# Side-chain replacements in a minibinder against a CENP-V/GFA domain-containing protein

The target is a CENP-V/GFA domain-containing protein.

Target sequence: MPLIASCHCGATKIQAPVPTSATECNCTYCARTGAVWAYYKPGEMQMLSQEGEATYSASEAGNLHHFCGRCGMQTWGESPDWASVYNVDGTPKPGFEAGSFPSARIHALNLRLVDDLDWSAIAVEKVDGRNSW

Starting binder: GDEELRRRAERLIRKIRHQVERQNVGNEWYQFSLAGKFSQLIMIAKRIGDPEIIRQLRELQERLEERLEELQ

Folding the sequences together gives this model.
């Protein structure tokens, strides 16, 4: 059964598959939100409502944070899917040139917005985004 | 200029080394992050041609391969 994430005021509602894993990042942005992220490819999340949605980007690197403009809750994010173009060691995958910018996106849903989530069924890994990012 | 690119390369090298040596590189998030950082470092190394940056890039790629094999 899919989950429903909602901001506090209800203006943003997102449906997504129940994840088996998630990350909690300590970078300066994520630490301030308290978010726990589950990742999805485009089309896996269904936006049930987005009234008053706003965005924030700290840089021009293609990372975009979505939040509810009415109540301020961090709802979801999106970024370039670097793995769609590059191997882990940074060499381009077949069919791509070095320097290609990914056209594919990866989505991140803030699981803190899900009521009654069974956290015991989700492997949450803490990642060091502050020192790695 | 080359000076700004060199500073970016040095920052990327530090961050990649921390990630490869200290983090769970088997995790999908770290692999996603490494793909992005390594690709940027490769482009800078090619553009400015600094032998020291190229050497460190190759060292880090080799170390990554070793870490991934250790994690199986």
């Amino acid at each position: 059964m899919p989950l429903i994430a909602s901001c506090h005021c209800g203006a943003t509602k997102i449906q997504a598959p129940v994840p088996t894993s998630a990350t909690e990042c300590n970078c300066t942005y994520c630490a301030r939100t308290g978010a726990v992220w589950a990742y999805y490819k485009p089309g896996e999340m269904q936006m049930l409502s987005q009234e008053g949605e706003a965005t924030y980007s700290a840089s021009e690197a293609g990372n975009l944070h979505h939040f509810c403009g009415r109540c301020g809750m961090q709802t979801w994010g999106e970024s370039p899917d670097w793995a769609s173009v590059y191997n882990v060691d940074g060499t381009p995958k077949p069919g791509f040139e070095a320097g290609s910018f990914p056209s594919a996106r990866i989505h991140a849903l803030n699981l803190r917005l899900v009521d009654d989530l069974d956290w015991s069924a989700i492997a949450v890994e803490k990642v060091d985004g502050r020192n790695s990012w | 200029g080359d000076e700004e690119l060199r500073r970016r390369a040095e920052r990327l090298i530090r961050k990649i080394r921390h990630q490869v040596e200290r983090q769970n590189v088997g995790n999908e998030w770290y692999q996603f992050s490494l793909a992005g950082k390594f690709s940027q470092l490769i482009m800078i190394a090619k553009r400015i041609g600094d032998p020291e940056i190229i050497r460190q890039l190759r060292e880090l790629q080799e170390r990554l391969e070793e870490r991934l094999e250790e994690l199986q």

None of these binders was made or tested, so every structure and binding effect below is a computed prediction.

## Asn24→Ser/Gln31→Leu

With Asn24→Ser/Gln31→Leu in place, predicted binding is about the same as for the starting design. In a binder loop, Asn24 hydrogen-bonds to target Glu125, which the shorter serine hardly reaches. On helix 2, leucine rests against target Val88 as glutamine does. The starting design remains the best so far.

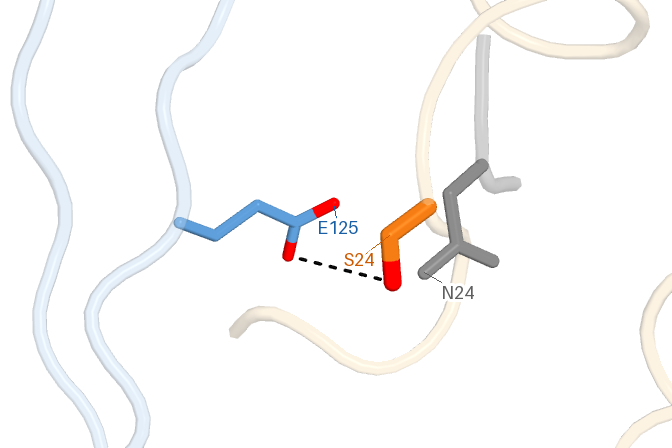
Asn24→Ser beside target Glu125, with the old side chain gray, the new one orange and the target blue. Each close-up shows one of several predicted models, with close polar atoms joined by dashes; the text goes by what most predictions agree on, which may be fewer bonds.

## Phe32→Asn

After Phe32→Asn, modelled binding improves greatly. The phenylalanine, on binder helix 2, lies against target Pro80, Asp81, Trp82 and Ile106. Asparagine still touches Asp81 and Trp82 and adds hydrogen bonds to the target backbone at Pro80, Trp82 and Ala83. This site seems to offer polar backbone groups that a small amide can satisfy and a phenyl ring cannot. The mutant becomes the best design so far.

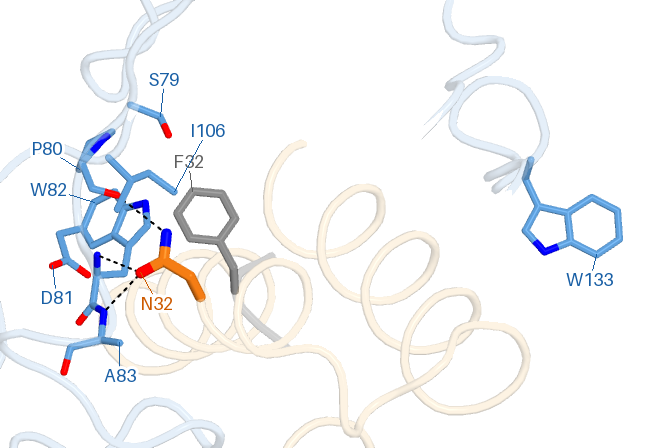
Phe32→Asn among target Pro80, Asp81, Trp82, Ala83 and Ile106.

## Asn32→Met

The Asn32→Met mutant is predicted to bind more loosely than the best design so far. Methionine touches target Asp81, Trp82 and Ala83 but makes none of asparagine's backbone hydrogen bonds. This suggests that filling the site is less useful than pairing with its polar groups. Asn32 stays.

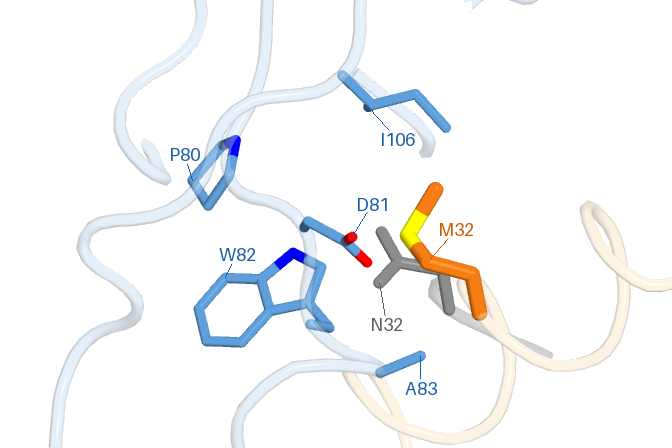
Asn32→Met next to target Pro80, Asp81, Trp82 and Ala83.

## Ile42→Tyr/Lys46→Glu

According to the model, Ile42→Tyr/Lys46→Glu probably lowers affinity. On binder helix 2, Ile42 sits against target Gly90 and Thr91, whereas tyrosine meets Ala98 instead. Binder Lys46 only grazes Ala98, and glutamate finds no lasting partner. Leaving the Gly90 patch may be the cost, though the charge reversal could also matter. Neither replacement is kept.

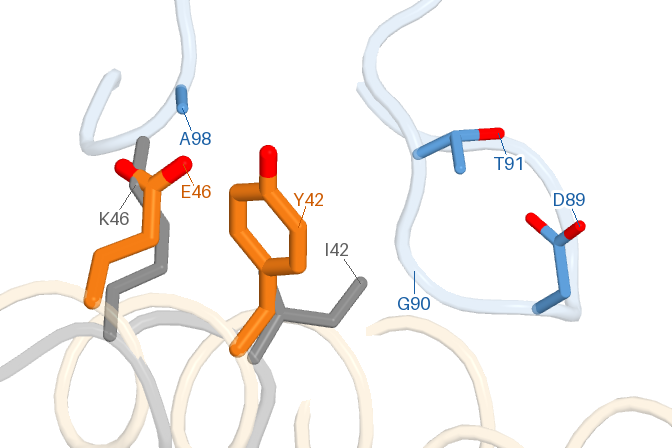
Ile42→Tyr/Lys46→Glu with target Gly90, Thr91 and Ala98.

## Asn24→Leu/Ile42→Asn

With Asn24→Leu/Ile42→Asn, computed binding comes out weaker than for the best design so far. Binder Asn24 now only brushes target Glu125, and leucine loses even that. Asn42 trades isoleucine's packing against target Gly90 and Thr91 for a hydrogen bond to the Gly90 backbone. A new hydrogen bond evidently does not guarantee a gain, and the pair is dropped.

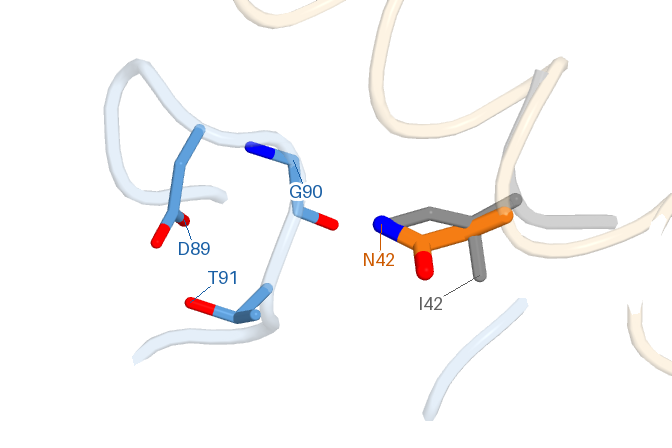
Ile42→Asn beside target Asp89, Gly90 and Thr91.

## His18→Tyr/Gln23→Leu

With His18→Tyr/Gln23→Leu in place, predicted binding is weaker. On binder helix 1, tyrosine keeps histidine's contact with target Ser132 and adds Asp128. Loop position 23 swaps a faint contact with target Val127 for one with Ser132. Elsewhere the binder gains backbone hydrogen bonds while its Trp29 leaves target Tyr40, so the contacts do not clearly explain the decline. Both replacements are discarded.

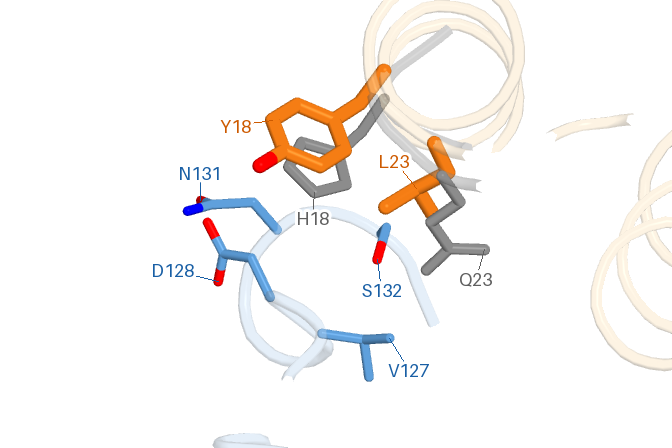
His18→Tyr/Gln23→Leu near target Val127, Asp128 and Ser132.

## Tyr30→Trp/Leu34→Gln

After Tyr30→Trp/Leu34→Gln, modelled binding deteriorates. On binder helix 2, Tyr30 hydrogen-bonds to target Thr23 and Glu125 and lies against Val127. Tryptophan, bulkier and without a hydroxyl, holds no consistent contact. A turn along, glutamine largely gives up leucine's hydrophobic contact with target Val88. Either loss could be responsible, and neither replacement goes forward.

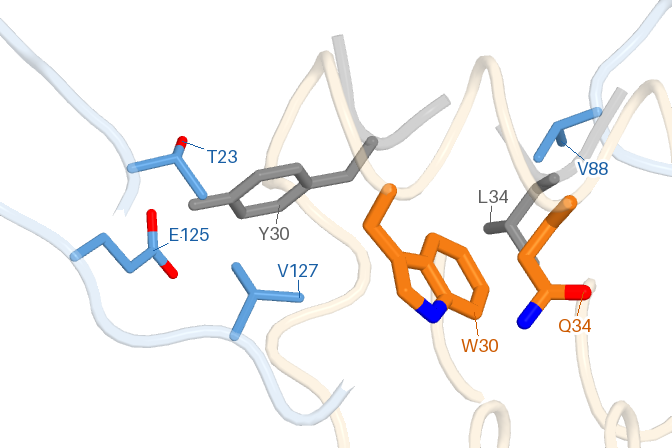
Tyr30→Trp/Leu34→Gln with target Thr23, Val88, Glu125 and Val127.

## His18→Asn/Trp29→Glu

The His18→Asn/Trp29→Glu mutant is expected to bind far more loosely than the best design so far. Trp29, on binder helix 2, spans target Tyr39, Tyr40, Lys41 and Ile106, while glutamate retains only Tyr39. Asn18 merely skims target Asn131 and Ser132, where histidine leans on Ser132. A carboxylate may be costly on the largely nonpolar surface facing position 29, but the two effects cannot be separated. The pair is dropped.

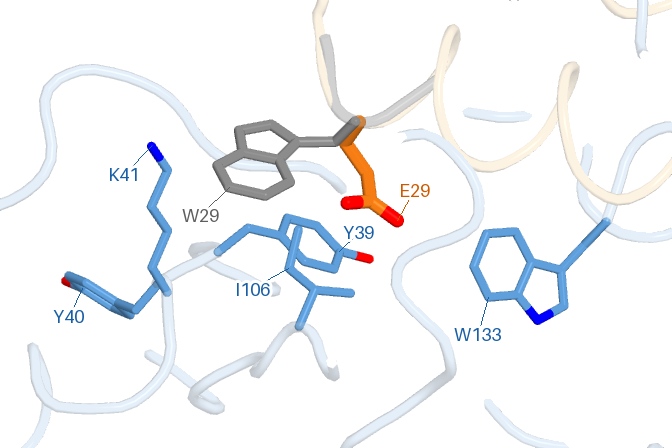
Trp29→Glu facing target Tyr39, Tyr40, Lys41 and Ile106.

## His18→Arg/Leu64→Lys

In the model, His18→Arg/Leu64→Lys probably lowers affinity sharply. Arg18 loses histidine's contact with target Ser132 and scarcely reaches Asn131. On binder helix 3, Leu64 covers target Val88 and Asp89; lysine keeps Val88 and hydrogen-bonds to its backbone but leaves Asp89. The whole binder also shifts, so the cause may extend beyond either site. Neither replacement is kept.

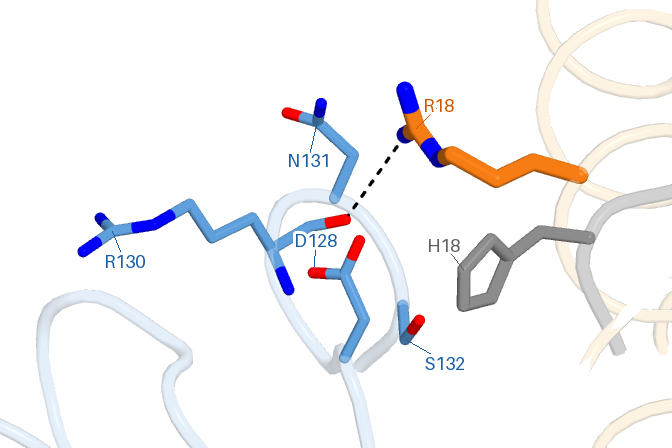
His18→Arg near target Asp128, Arg130, Asn131 and Ser132.

## Asn32→Lys/Ser39→Leu

With Asn32→Lys/Ser39→Leu, computed binding comes out far weaker. The binder cannot be placed reliably on the target, so the new contacts are unknown. Lysine displaces the amide that bonds to the backbone around target Trp82, and leucine replaces a small helix 2 serine nestled against target Tyr86 and Gly90. Either larger side chain might crowd its site. Asn32 and Ser39 stay.

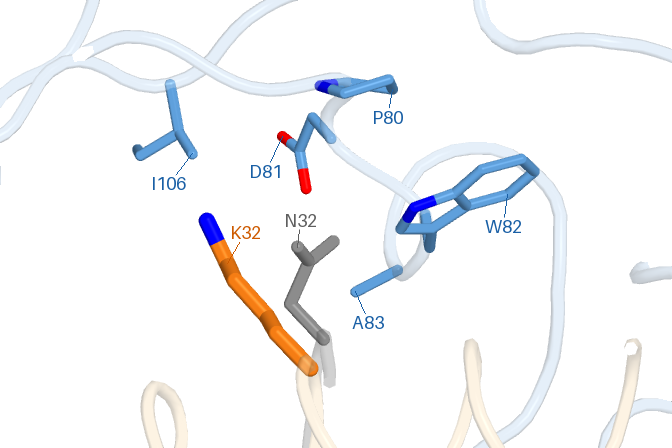
Asn32→Lys with target Pro80, Asp81, Trp82 and Ala83.

## Trp29→Ala/Gln61→Arg

With Trp29→Ala/Gln61→Arg in place, predicted binding is weaker than for the best design so far. Of tryptophan's partners, alanine keeps only target Tyr39. On binder helix 3, Arg61 forms a salt bridge with target Asp89 in place of glutamine's hydrogen bond to that residue's backbone. Lost packing may outweigh the salt bridge, or the bridge may itself be a poor trade. Both replacements are set aside.

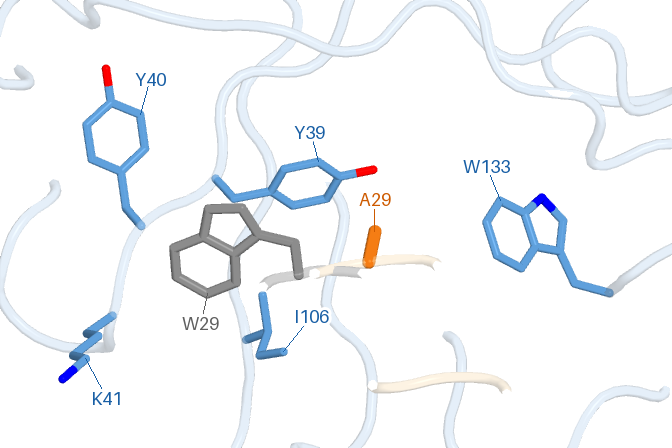
Trp29→Ala facing target Tyr39, Tyr40, Lys41 and Ile106.

## Glu10→Leu/Trp29→Val

After Glu10→Leu/Trp29→Val, modelled binding improves. Position 10, on binder helix 1, has no persistent target contact with either residue. Val29 gives up target Tyr40, Lys41 and Ile106, keeps Tyr39 and picks up Trp133. Binder His18 also gains a hydrogen bond to target Asp128, and binder Gln19 one to the backbone of target Ser132.

A compact, branched hydrophobe may accommodate Trp133 in a way alanine and glutamate do not, although Leu10 could contribute indirectly. Both replacements enter the best design so far.

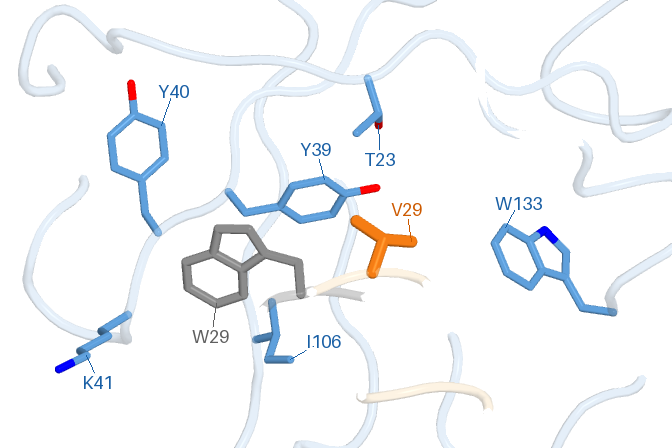
Trp29→Val among target Tyr39, Tyr40, Ile106 and Trp133.

## Met43→Tyr

The Met43→Tyr mutant is predicted to bind more loosely than the best design so far. Methionine, on binder helix 2, lies along target Ala98 and Gly99, while tyrosine never settles against the target. A flexible chain probably follows this loop better than a rigid ring does. Met43 stays.

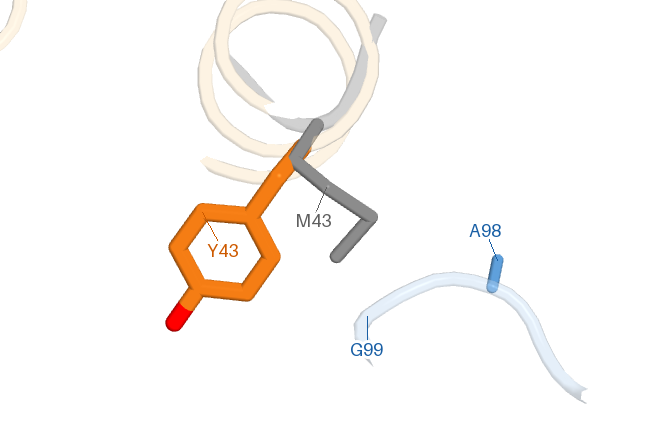
Met43→Tyr beside target Ala98 and Gly99.

## Gln31→Trp/Ile42→Leu

According to the model, Gln31→Trp/Ile42→Leu probably causes a large drop in affinity. Trp31 retains glutamine's contact with target Val88, while Leu42 keeps target Thr91 but loses Gly90. Binder Val29 also parts from target Trp133, and binder Gln19 loses its hydrogen bond to target Ser132. Bulk at 31 or altered branching at 42 may disturb the wider fit. The pair is dropped.

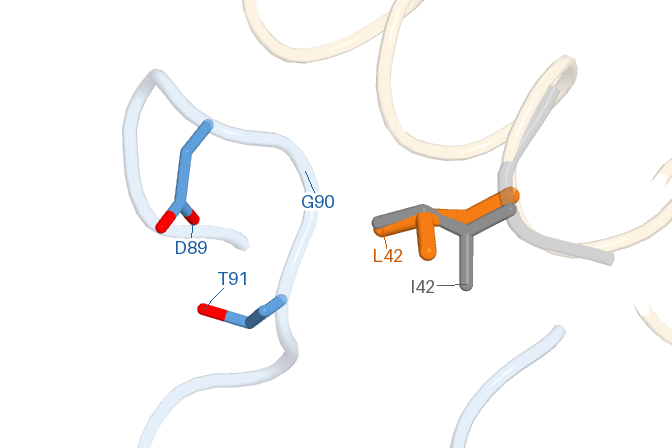
Ile42→Leu beside target Asp89, Gly90 and Thr91.

## Lys15→Ser/Ala35→Gly

With Lys15→Ser/Ala35→Gly, computed binding comes out far weaker. On binder helix 1, serine still touches target Ser132 but lacks lysine's hydrogen bond to the Trp133 backbone. On helix 2, the Ala35 methyl group fits against target Trp82 and Tyr86, whereas glycine makes only glancing contacts nearby. Glycine also tends to destabilize helices, which may add to the cost. Neither replacement is kept.

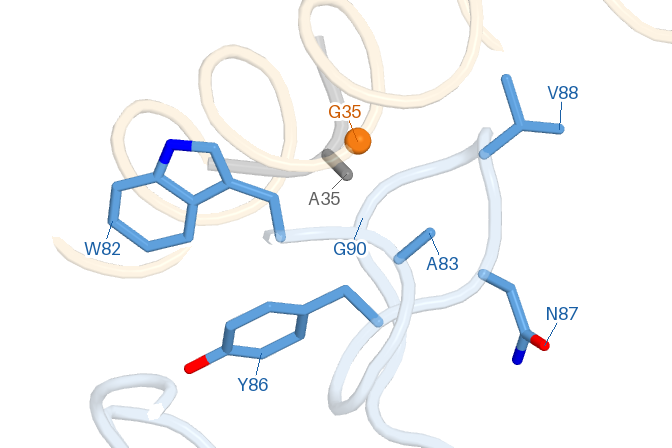
Ala35→Gly among target Trp82, Tyr86, Asn87 and Val88.

## Gln23→Met/Ala35→Gly

With Gln23→Met/Ala35→Gly in place, predicted binding is again far weaker. Binder Gln23 only brushes target Asp128 and Ser132, and methionine makes no stable contact. Gly35 once more loses the packing against target Trp82 and Tyr86. The shared glycine is the natural suspect in both mutants, though it is never tested alone. This pair is also discarded.

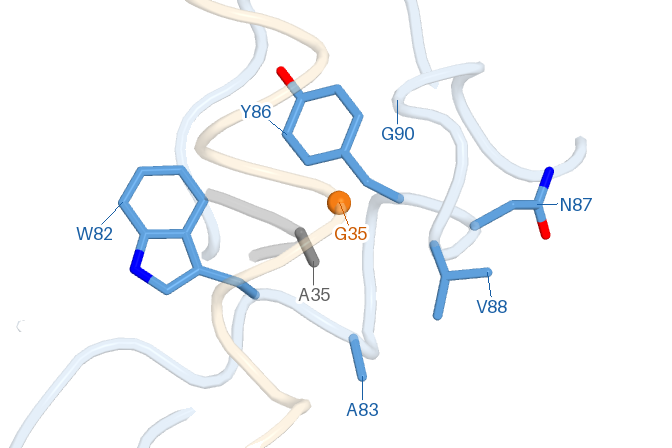
Ala35→Gly with target Trp82, Tyr86, Val88 and Gly90.

## Gln31→Arg

After Gln31→Arg, modelled binding deteriorates. Both side chains rest on target Val88, and the only contact lost is a hydrogen bond from binder Asn24 to target Glu125. The local contacts explain little, though a large, charged group may suit the nonpolar valine poorly. Gln31 stays.

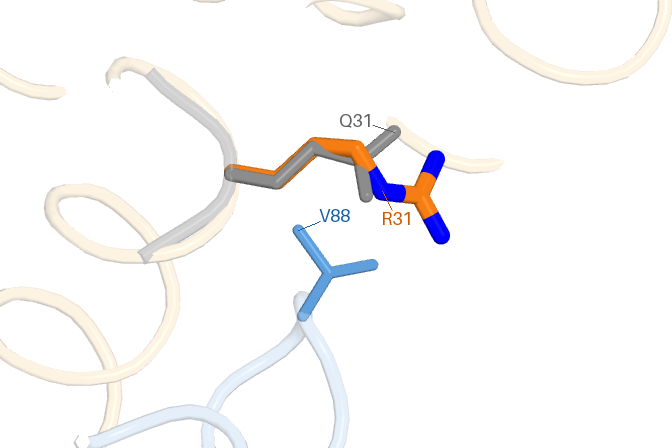
Gln31→Arg next to target Val88.

## Gln19→Ile/Gly36→His

The Gln19→Ile/Gly36→His mutant is predicted to bind more tightly than the best design so far. On binder helix 1, isoleucine stays against target Ser132 without glutamine's backbone hydrogen bond, and binder Lys37 now bonds to that backbone instead. On helix 2, histidine lies against target Trp82, which glycine hardly reaches. Added ring contact and a steadier helix are plausible reasons, but neither replacement is isolated. Both are kept.

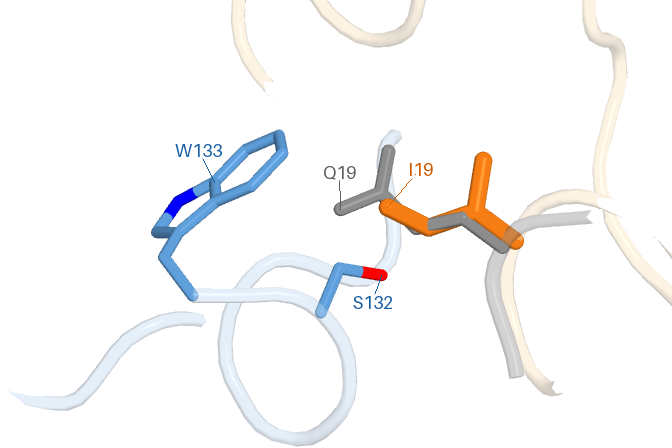
Gln19→Ile beside target Ser132 and Trp133.

## The final design

The best design overall carries Glu10→Leu/Gln19→Ile/Trp29→Val/Phe32→Asn/Gly36→His. Its interface is modelled with confidence, and its predicted binding is far stronger than that of the starting design.

Final binder: GDEELRRRALRLIRKIRHIVERQNVGNEVYQNSLAHKFSQLIMIAKRIGDPEIIRQLRELQERLEERLEELQ

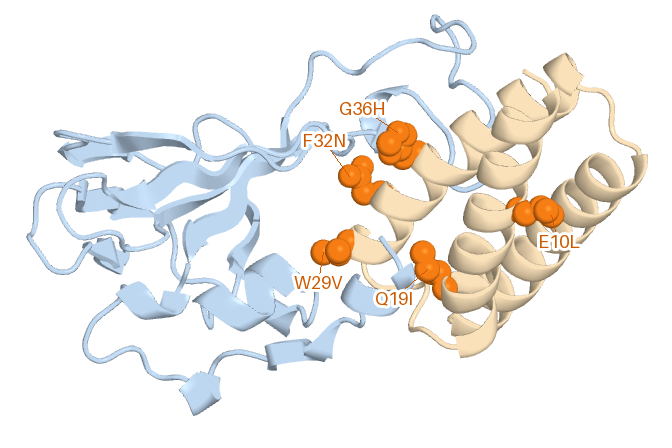
The final complex, with the target pale blue, the binder pale orange and side chains that differ from the start as orange spheres.

## What this target wants from a binder

The predictions favor an interface carried by binder helix 2. The clearest preference is for asparagine at 32, whose amide pairs with the target backbone around Trp82. Single replacements also favor methionine over tyrosine at 43 and glutamine over arginine at 31.

Paired replacements give less certain guidance. On helix 2, they point to a compact hydrophobe at 29, tyrosine at 30, leucine at 34, small alanine and serine at 35 and 39, histidine at 36 and isoleucine at 42. On helix 1, the favored Lys15, His18 and Ile19 supply hydrogen bonds and packing along target Asp128 to Trp133. On helix 3, Gln61 and Leu64 hold the target loop at Val88 and Asp89.

The predictions argue against large nonpolar side chains at binder position 32. More tentatively, they disfavor glycine at 35, tryptophan at 30 or 31, alanine at 29, and new charges at 29, 32 or 64, even when a mutant gains a hydrogen bond or salt bridge along the way.